The target was methylated-DNA--[protein]-cysteine S-methyltransferase from Rhodospirillales.

Target sequence: MFEFMFQAKPDTFDVVDSPLGRLLVAATAKGLCFLSLGNDDEALVEELRREFPQAESITRDRHSIAQSVAVVIDYLEGKTPHAELPLDVQATAFQRRVWQELIAIPCGETRTYSEIAESLGVPRGQRAVGRACATNPVSLVIPCHRALREDGGLGGYRWGMERKAALLESEADRPE

Starting nanobody (VHH) binder, numbered sequentially along the chain: EVQLVESGGGLVQAGGSLRLSCVASGITLSNGMLAWYRQPPGNERDWVATIGRKYTLYADSVKGRFTVSRDNAKNTLYLQMNSLEPEDTATYYCWDRRARIWGQGTLVTVSS

In silico complex, binder last:
Amino acid sequence: MFEFMFQAKPDTFDVVDSPLGRLLVAATAKGLCFLSLGNDDEALVEELRREFPQAESITRDRHSIAQSVAVVIDYLEGKTPHAELPLDVQATAFQRRVWQELIAIPCGETRTYSEIAESLGVPRGQRAVGRACATNPVSLVIPCHRALREDGGLGGYRWGMERKAALLESEADRPE
Amino acid sequence: EVQLVESGGGLVQAGGSLRLSCVASGITLSNGMLAWYRQPPGNERDWVATIGRKYTLYADSVKGRFTVSRDNAKNTLYLQMNSLEPEDTATYYCWDRRARIWGQGTLVTVSS
Repeated sequence: MFEFMFQAKPDTFDVVDSPLGRLLVAATAKGLCFLSLGNDDEALVEELRREFPQAESITRDRHSIAQSVAVVIDYLEGKTPHAELPLDVQATAFQRRVWQELIAIPCGETRTYSEIAESLGVPRGQRAVGRACATNPVSLVIPCHRALREDGGLGGYRWGMERKAALLESEADRPE
Repeated sequence: EVQLVESGGGLVQAGGSLRLSCVASGITLSNGMLAWYRQPPGNERDWVATIGRKYTLYADSVKGRFTVSRDNAKNTLYLQMNSLEPEDTATYYCWDRRARIWGQGTLVTVSS
């Protein structure tokens, strides 16, 4: 008899303003599990519920998530070069390896999907790297916007090409 | 010092238009991230629009009605507000990411 095992469920979230739009931050007791940027709170909350359909008790609670929100907002406002937070995300072994490579990319720098694949020892794995970027539930903290196509094109981005361009432009303009 | 000064606010009837300006002094306006926010009476500050070198972003509540732009020669950020609604009543602030500063705000009142 096989037991069905459920993913960790977020406990709390909040939606706040940022210079890139409305920011949803969701966390479990162990850490950050979901980030999303968009233009509309209802759409963001709907996305959270789609991502965690078993999480029946998610509550909007500004106070409980304020520290995580502050870290992300400080990064978006240029006060810090990275948003560093404890994470509680489900990932395959390959996703974890890709996401570790993304975290290692300095603010203001980029890597191609092919370069990431080569550093992981999978030199023809650029499409798999791209899929791992696309399934990143905590974009910004895992900075998948820093991964580009070989020809320098932006590729895809979960929150749209304008937000990817905005993040890359803002990171390139950090002379401090 | 570094200052951002908003102007162009005032009283306008619903359906009307206003153009806000934000003039920077003591710095050259960033080619990166510049934004407009607004604070309705008795409420928190809300994001309105953001502009960079190659992109613009708008809150859904203003998309299609507001246009953000800038004039680098005049060191000025603009917000063209059309089809104004009473819900747009707020003090409007500009913000520059590089300098990490806010302006003093300009009040917009939209009457029904």

All structures and binding effects here are model predictions, and experiments might show something different.

## Design 1: position 57

Benchmarked against the starting sequence, the variant with L to F at position 57 ranked far lower for predicted binding. In CDR2, L57 had rested against target loop residue L20 and helix residues E162 and R163. The variant could not be placed reliably on the target, so the structural cause was unclear, and the starting sequence remained the parent.

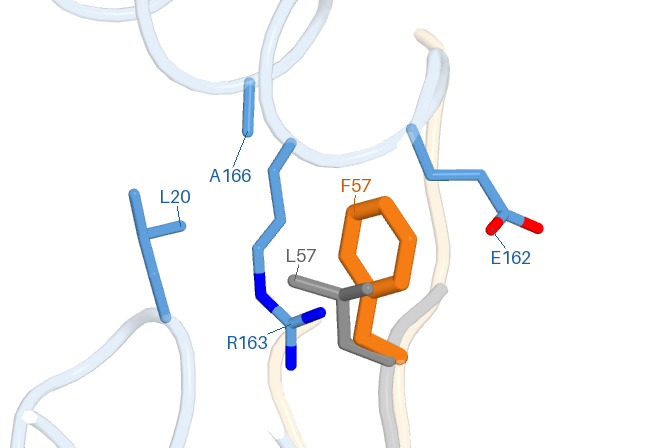
L to F at position 57, overlaid on the earlier pose near target L20, E162, R163 and A166, with the old side chain gray, the new one orange and target residues blue. Dashes in these pictures mark polar contacts in a single prediction; a bond that most other predictions lack is treated as absent in the text.

## Design 2: position 55

With Y to H introduced at position 55, predicted affinity fell sharply. Y55, also in CDR2, had lain along the target helix at E162, A166 and E169, whereas the variant had no dependable binding mode. Histidine's smaller, more polar ring may have covered this surface poorly. The mutation was dropped.

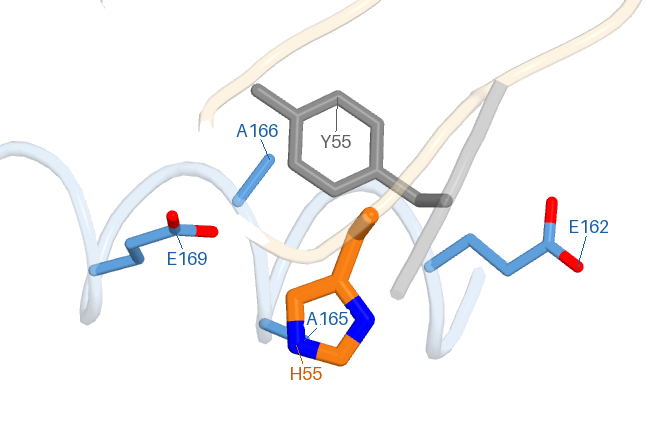
Y to H at position 55, with target E162, A165, A166 and E169.

## Design 3: position 54

For the variant with K to T at position 54, binding was expected to be stronger than the parent's. K54 in CDR2 had hydrogen-bonded to target E169 through its backbone. T54 kept that bond and added a side-chain hydrogen bond to E169, suggesting that a short, well-placed hydroxyl served this glutamate better than a long, flexible lysine. This design became the parent sequence.

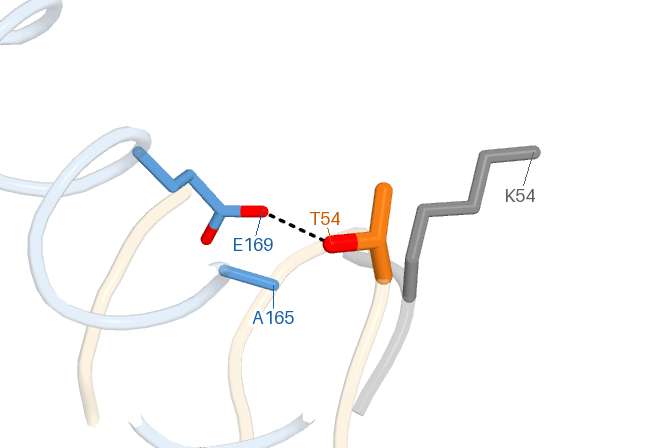
K to T at position 54, with target A165 and E169.

## Design 4: position 57

Changing L to P at position 57 sent predicted binding far down. The parent's L57 touched target L20 and R163, but the variant's placement was uncertain. Proline has less reach and restricts the backbone, and either property could have disturbed CDR2. Leucine was retained.

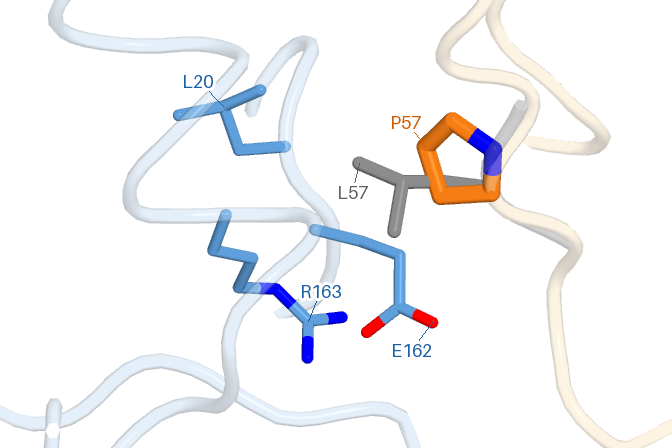
L to P at position 57, overlaid on the earlier pose near target L20, E162 and R163.

## Design 5: position 58

Compared with the parent sequence, the variant with Y to F at position 58 ranked about equally for predicted binding. Both rings at this CDR2 position only grazed target N39, so the hydroxyl appeared to contribute little. Binder framework residue Y37 gained contact with target D17 without evident benefit, and the mutation was not kept.

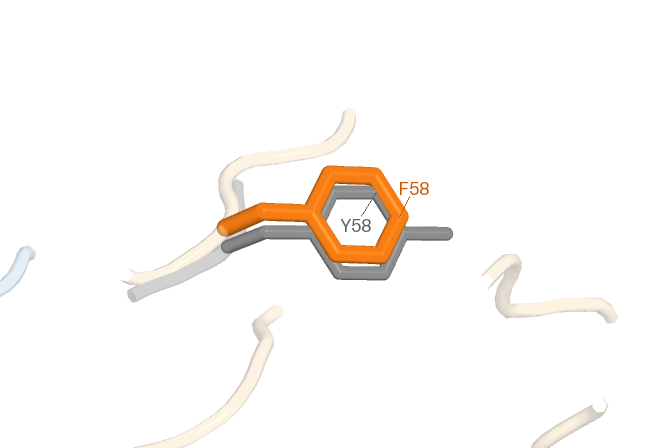
Y to F at position 58, with no target residue near enough to be drawn.

## Design 6: position 100

With R to P introduced at position 100, predicted affinity held roughly steady. R100 in CDR3 had hydrogen-bonded to the backbone of target G78 and leaned against K79, but it also sat near the like-charged R174. P100 made no lasting contact, and binder R97 lost its hydrogen bond to the target L76 backbone. Relief from repulsion may have offset these losses. The parent was unchanged.

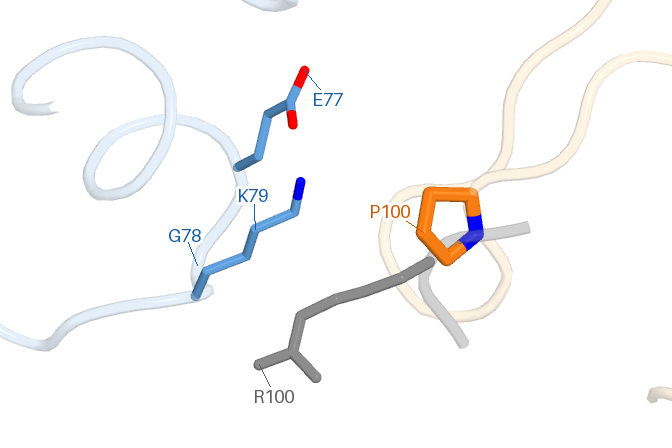
R to P at position 100, with target E77, G78 and K79.

## Design 7: position 55

For the variant with Y to V at position 55, expected binding was much weaker than the parent's. Y55 had covered target A166 and E169, and no reliable complex emerged with valine. A short, branched side chain probably could not replace the broad ring against the helix, so tyrosine stayed.

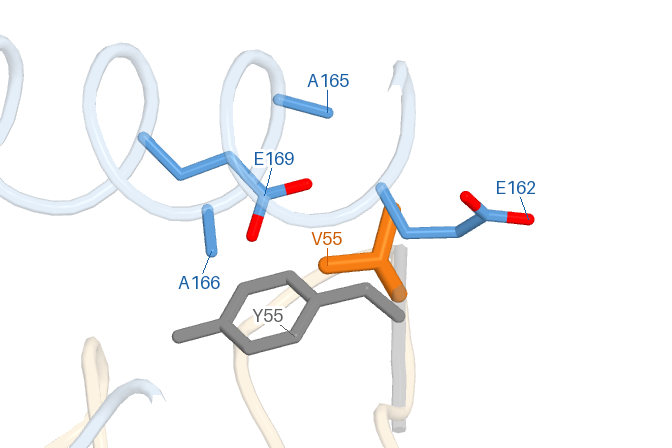
Y to V at position 55, with target E162, A165, A166 and E169.

## Design 8: position 100

Changing R to Q at position 100 raised predicted binding. Arginine's contacts with target G78 and K79 gave way to a hydrogen bond from Q100 to the target E77 backbone, and binder W47 gained contact with target S18. Like proline, glutamine removed the positive charge near target R174, but it also supplied a hydrogen bond, which may explain the gain. This design became the parent sequence, carrying T54 and Q100.

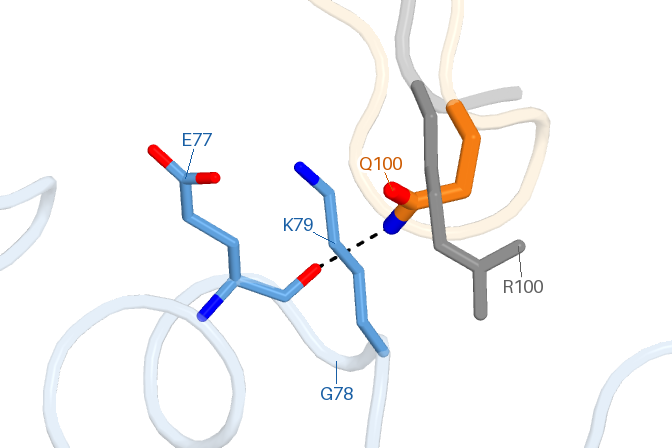
R to Q at position 100, with target E77, G78 and K79.

## Design 9: position 33

Against the parent sequence, the variant with M to S at position 33 ranked far lower for predicted binding. M33 in CDR1 had nestled against target P19 and L20, and the variant could not be docked with certainty. Small, polar serine presumably left this hydrophobic patch uncovered. Methionine was retained.

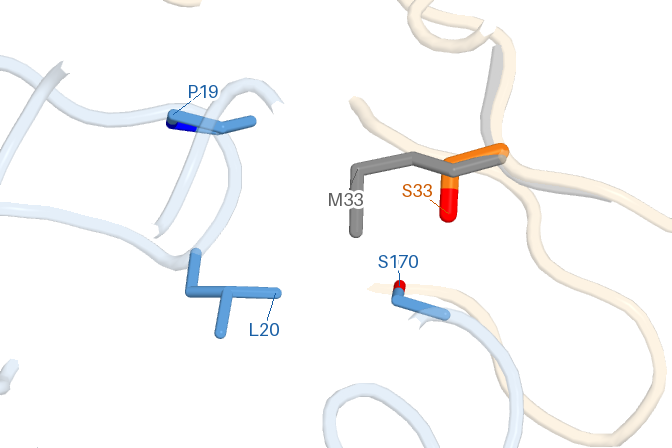
M to S at position 33, overlaid on the earlier pose near target P19, L20 and S170.

## Design 10: position 57

With L to Y introduced at position 57, predicted affinity dropped steeply. L57 had touched target L20, whereas Y57 found no consistent partner and the binder shifted on the target. In the binder framework, E44 lost its salt bridge to target R62 and W47 its backbone hydrogen bond to target D17, although D46 also moved away from that like-charged aspartate. The added bulk or hydroxyl may have fitted poorly in this parent, and the mutation was dropped.

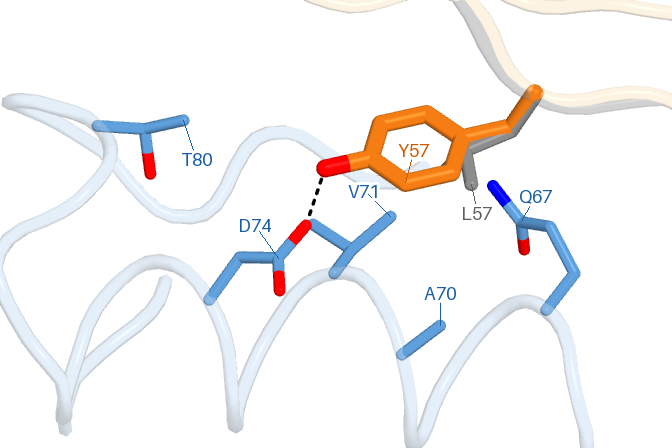
L to Y at position 57, with the earlier binder overlaid on the new pose near target Q67, A70, V71, D74 and T80.

## Design 11: position 55

For the variant with Y to F at position 55, expected binding was about on par with the parent's. F55 preserved the contacts with target A166 and E169 and also reached L20, while binder M33 gained contact with target S170. These additions brought no clear advantage, but the result suggested that the ring mattered more than its hydroxyl. The parent kept Y55.

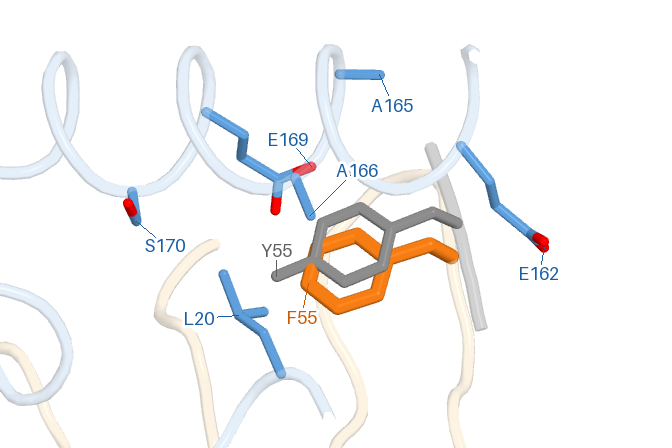
Y to F at position 55, with target L20, E162, A166, E169 and S170.

## Design 12: position 55

Changing Y to K at position 55 greatly reduced predicted binding. The ring that had rested on target A166 and E169 was gone, and the variant had no well-defined position on the target. Although lysine could in principle pair with the nearby glutamates, charge apparently did not substitute for a flat, largely nonpolar surface. The mutation was discarded.

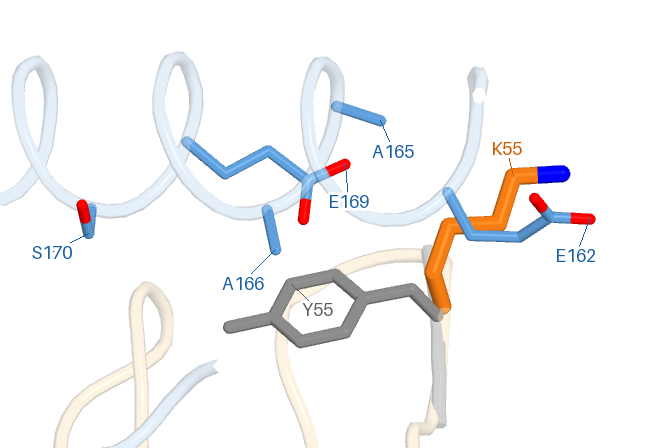
Y to K at position 55, with target E162, A165, A166, E169 and S170.

## Design 13: position 57

Benchmarked against the current parent sequence, the variant with L to F at position 57 ranked higher for predicted binding. Here L57 touched only target L20, while F57 spanned L20, E162, R163 and A166, plausibly filling the space between the target's loop and helix more fully.

The same mutation had fared far worse in design 1, before T54 and Q100 were present. Its effect therefore appeared to depend on the surrounding sequence, although neither earlier mutation was isolated as the cause. This design became the parent sequence.

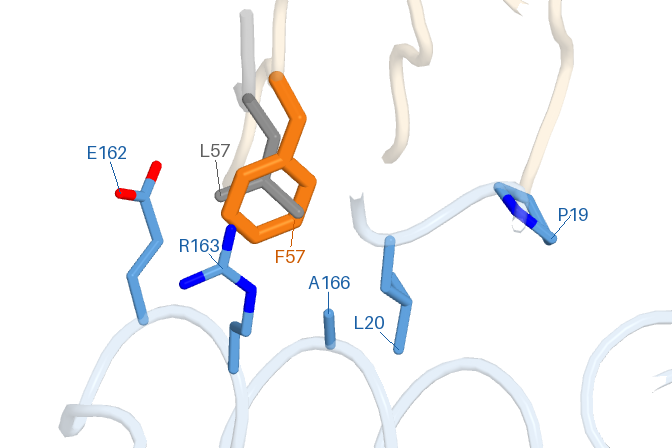
L to F at position 57, with target P19, L20, E162, R163 and A166.

## Design 14: position 100

With Q to E introduced at position 100, predicted affinity fell markedly. The hydrogen bond to the target E77 backbone disappeared, and E100 made no stable contact. Binder R97 also lost its hydrogen bonds to the backbones of target L76 and S170, and binder W47 lost contact with target P19. Charged glutamate cannot donate a side-chain hydrogen bond and may have been repelled by E77. Glutamine was retained.

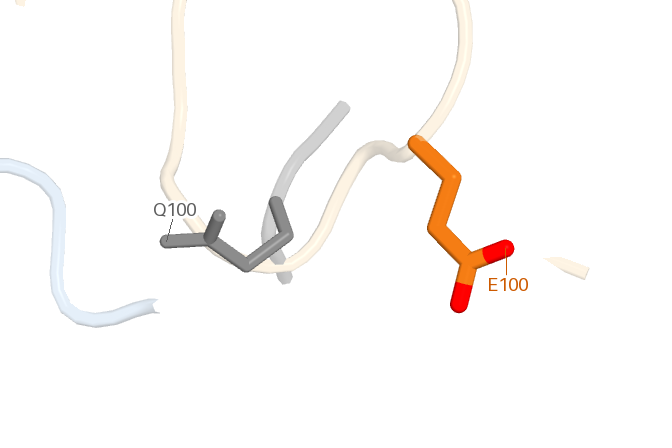
Q to E at position 100, with the earlier binder overlaid on the new pose and no target residue near enough to be drawn.

## Design 15: position 57

For the variant with F to N at position 57, expected binding was far weaker than the parent's. F57 had bridged target L20 and the helix at E162, R163 and A166, while the variant yielded no trustworthy arrangement. A small polar amide was probably a poor match for L20, A166 and the hydrocarbon portions of the charged side chains. Phenylalanine stayed.

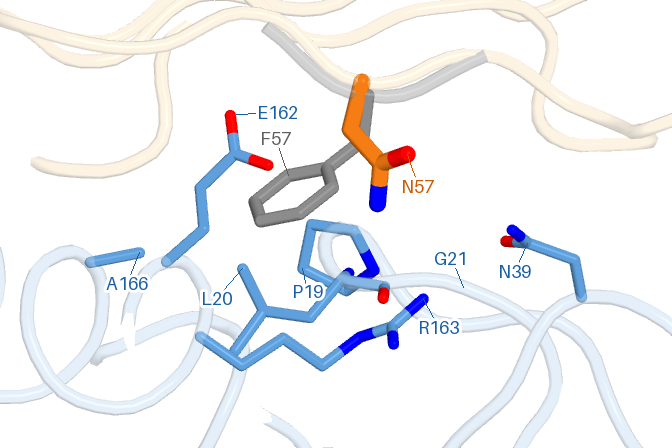
F to N at position 57, overlaid on the earlier pose near target L20, E162, R163 and A166.

## Design 16: position 100

Changing Q to N at position 100 lowered predicted binding substantially. Asparagine, with the same amide on a shorter chain, merely brushed target E77 and seemed unable to reach its backbone. Binder Y55 also lost contact with target E162. These changes did not fully explain the size of the drop, since proline had been tolerated in an earlier parent without any lasting contact. The mutation was dropped.

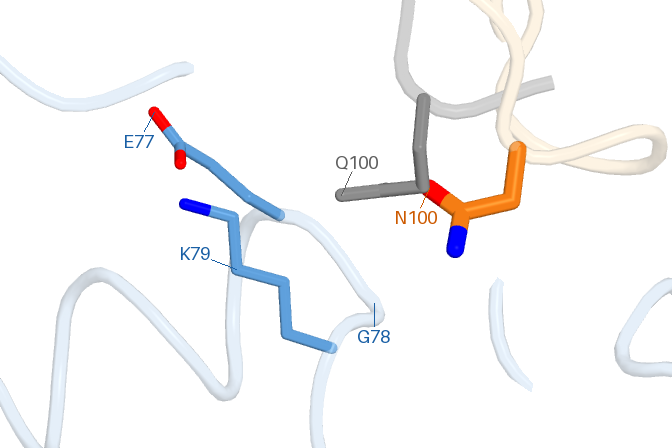
Q to N at position 100, with target E77, G78 and K79.

## Design 17: position 55

Relative to the parent sequence, which now carried F57, the variant with Y to F at position 55 ranked about equally for predicted binding. F55 retained contact with target A166 and E169 but not E162. Elsewhere, binder G32 gained a backbone hydrogen bond to target D173, and binder R53 no longer leaned against target E169. The hydroxyl again appeared dispensable, and the parent was unchanged.

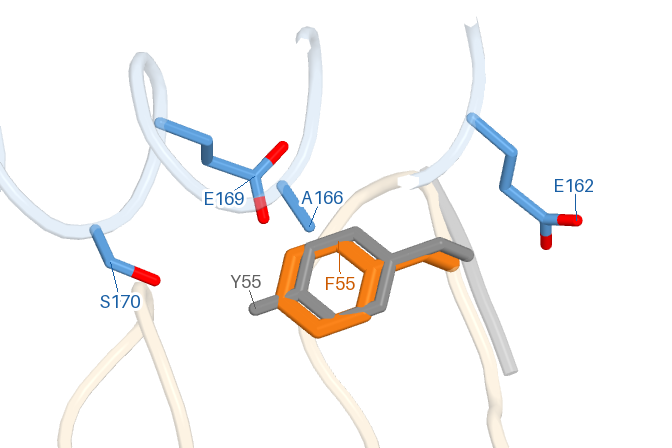
Y to F at position 55, with target E162, A166, E169 and S170.

## Final design

The best sequence was design 13, which combined K to T at position 54, L to F at position 57 and R to Q at position 100. It ranked far above the start for predicted binding, and its interface was modelled with confidence.

Final sequence: EVQLVESGGGLVQAGGSLRLSCVASGITLSNGMLAWYRQPPGNERDWVATIGRTYTFYADSVKGRFTVSRDNAKNTLYLQMNSLEPEDTATYYCWDRRAQIWGQGTLVTVSS

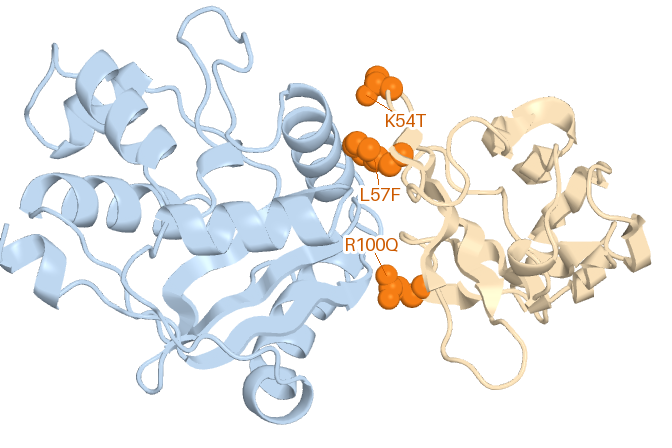
The whole final complex, with the target pale blue, the binder pale orange and the side chains that differ from the start as orange spheres.

The predictions favored hydrophobic coverage of the target's P19–L20 loop and the neighboring helix from E162 to E169. Binder position 33 did far better with methionine than with serine. Position 55 needed a six-membered aromatic ring, Y or F, and fared badly with H, V or K. Position 57 did best with phenylalanine, but only in the parent carrying T54 and Q100; leucine was workable, whereas P, Y and N were strongly disfavored.

Among polar positions, the predictions favored threonine over lysine at 54, although its hydrogen bonds to target E169 were not evident in the final complex. At 100 they favored glutamine, a neutral donor long enough to reach the target E77 backbone, and penalized the acidic E and shorter N.

Other binder residues supported the modelled interface but were never varied. W47 lay against the target from D17 to G21, T50 and W95 met P19, R53 hydrogen-bonded to E169, and R97 bonded to the L76 and S170 backbones. Binder E44 and R98 formed salt bridges with target R62 and D173, respectively. Overall, the predictions favored preserving this network, keeping substantial hydrophobic side chains at 33, 55 and 57, and avoiding small or charged replacements there.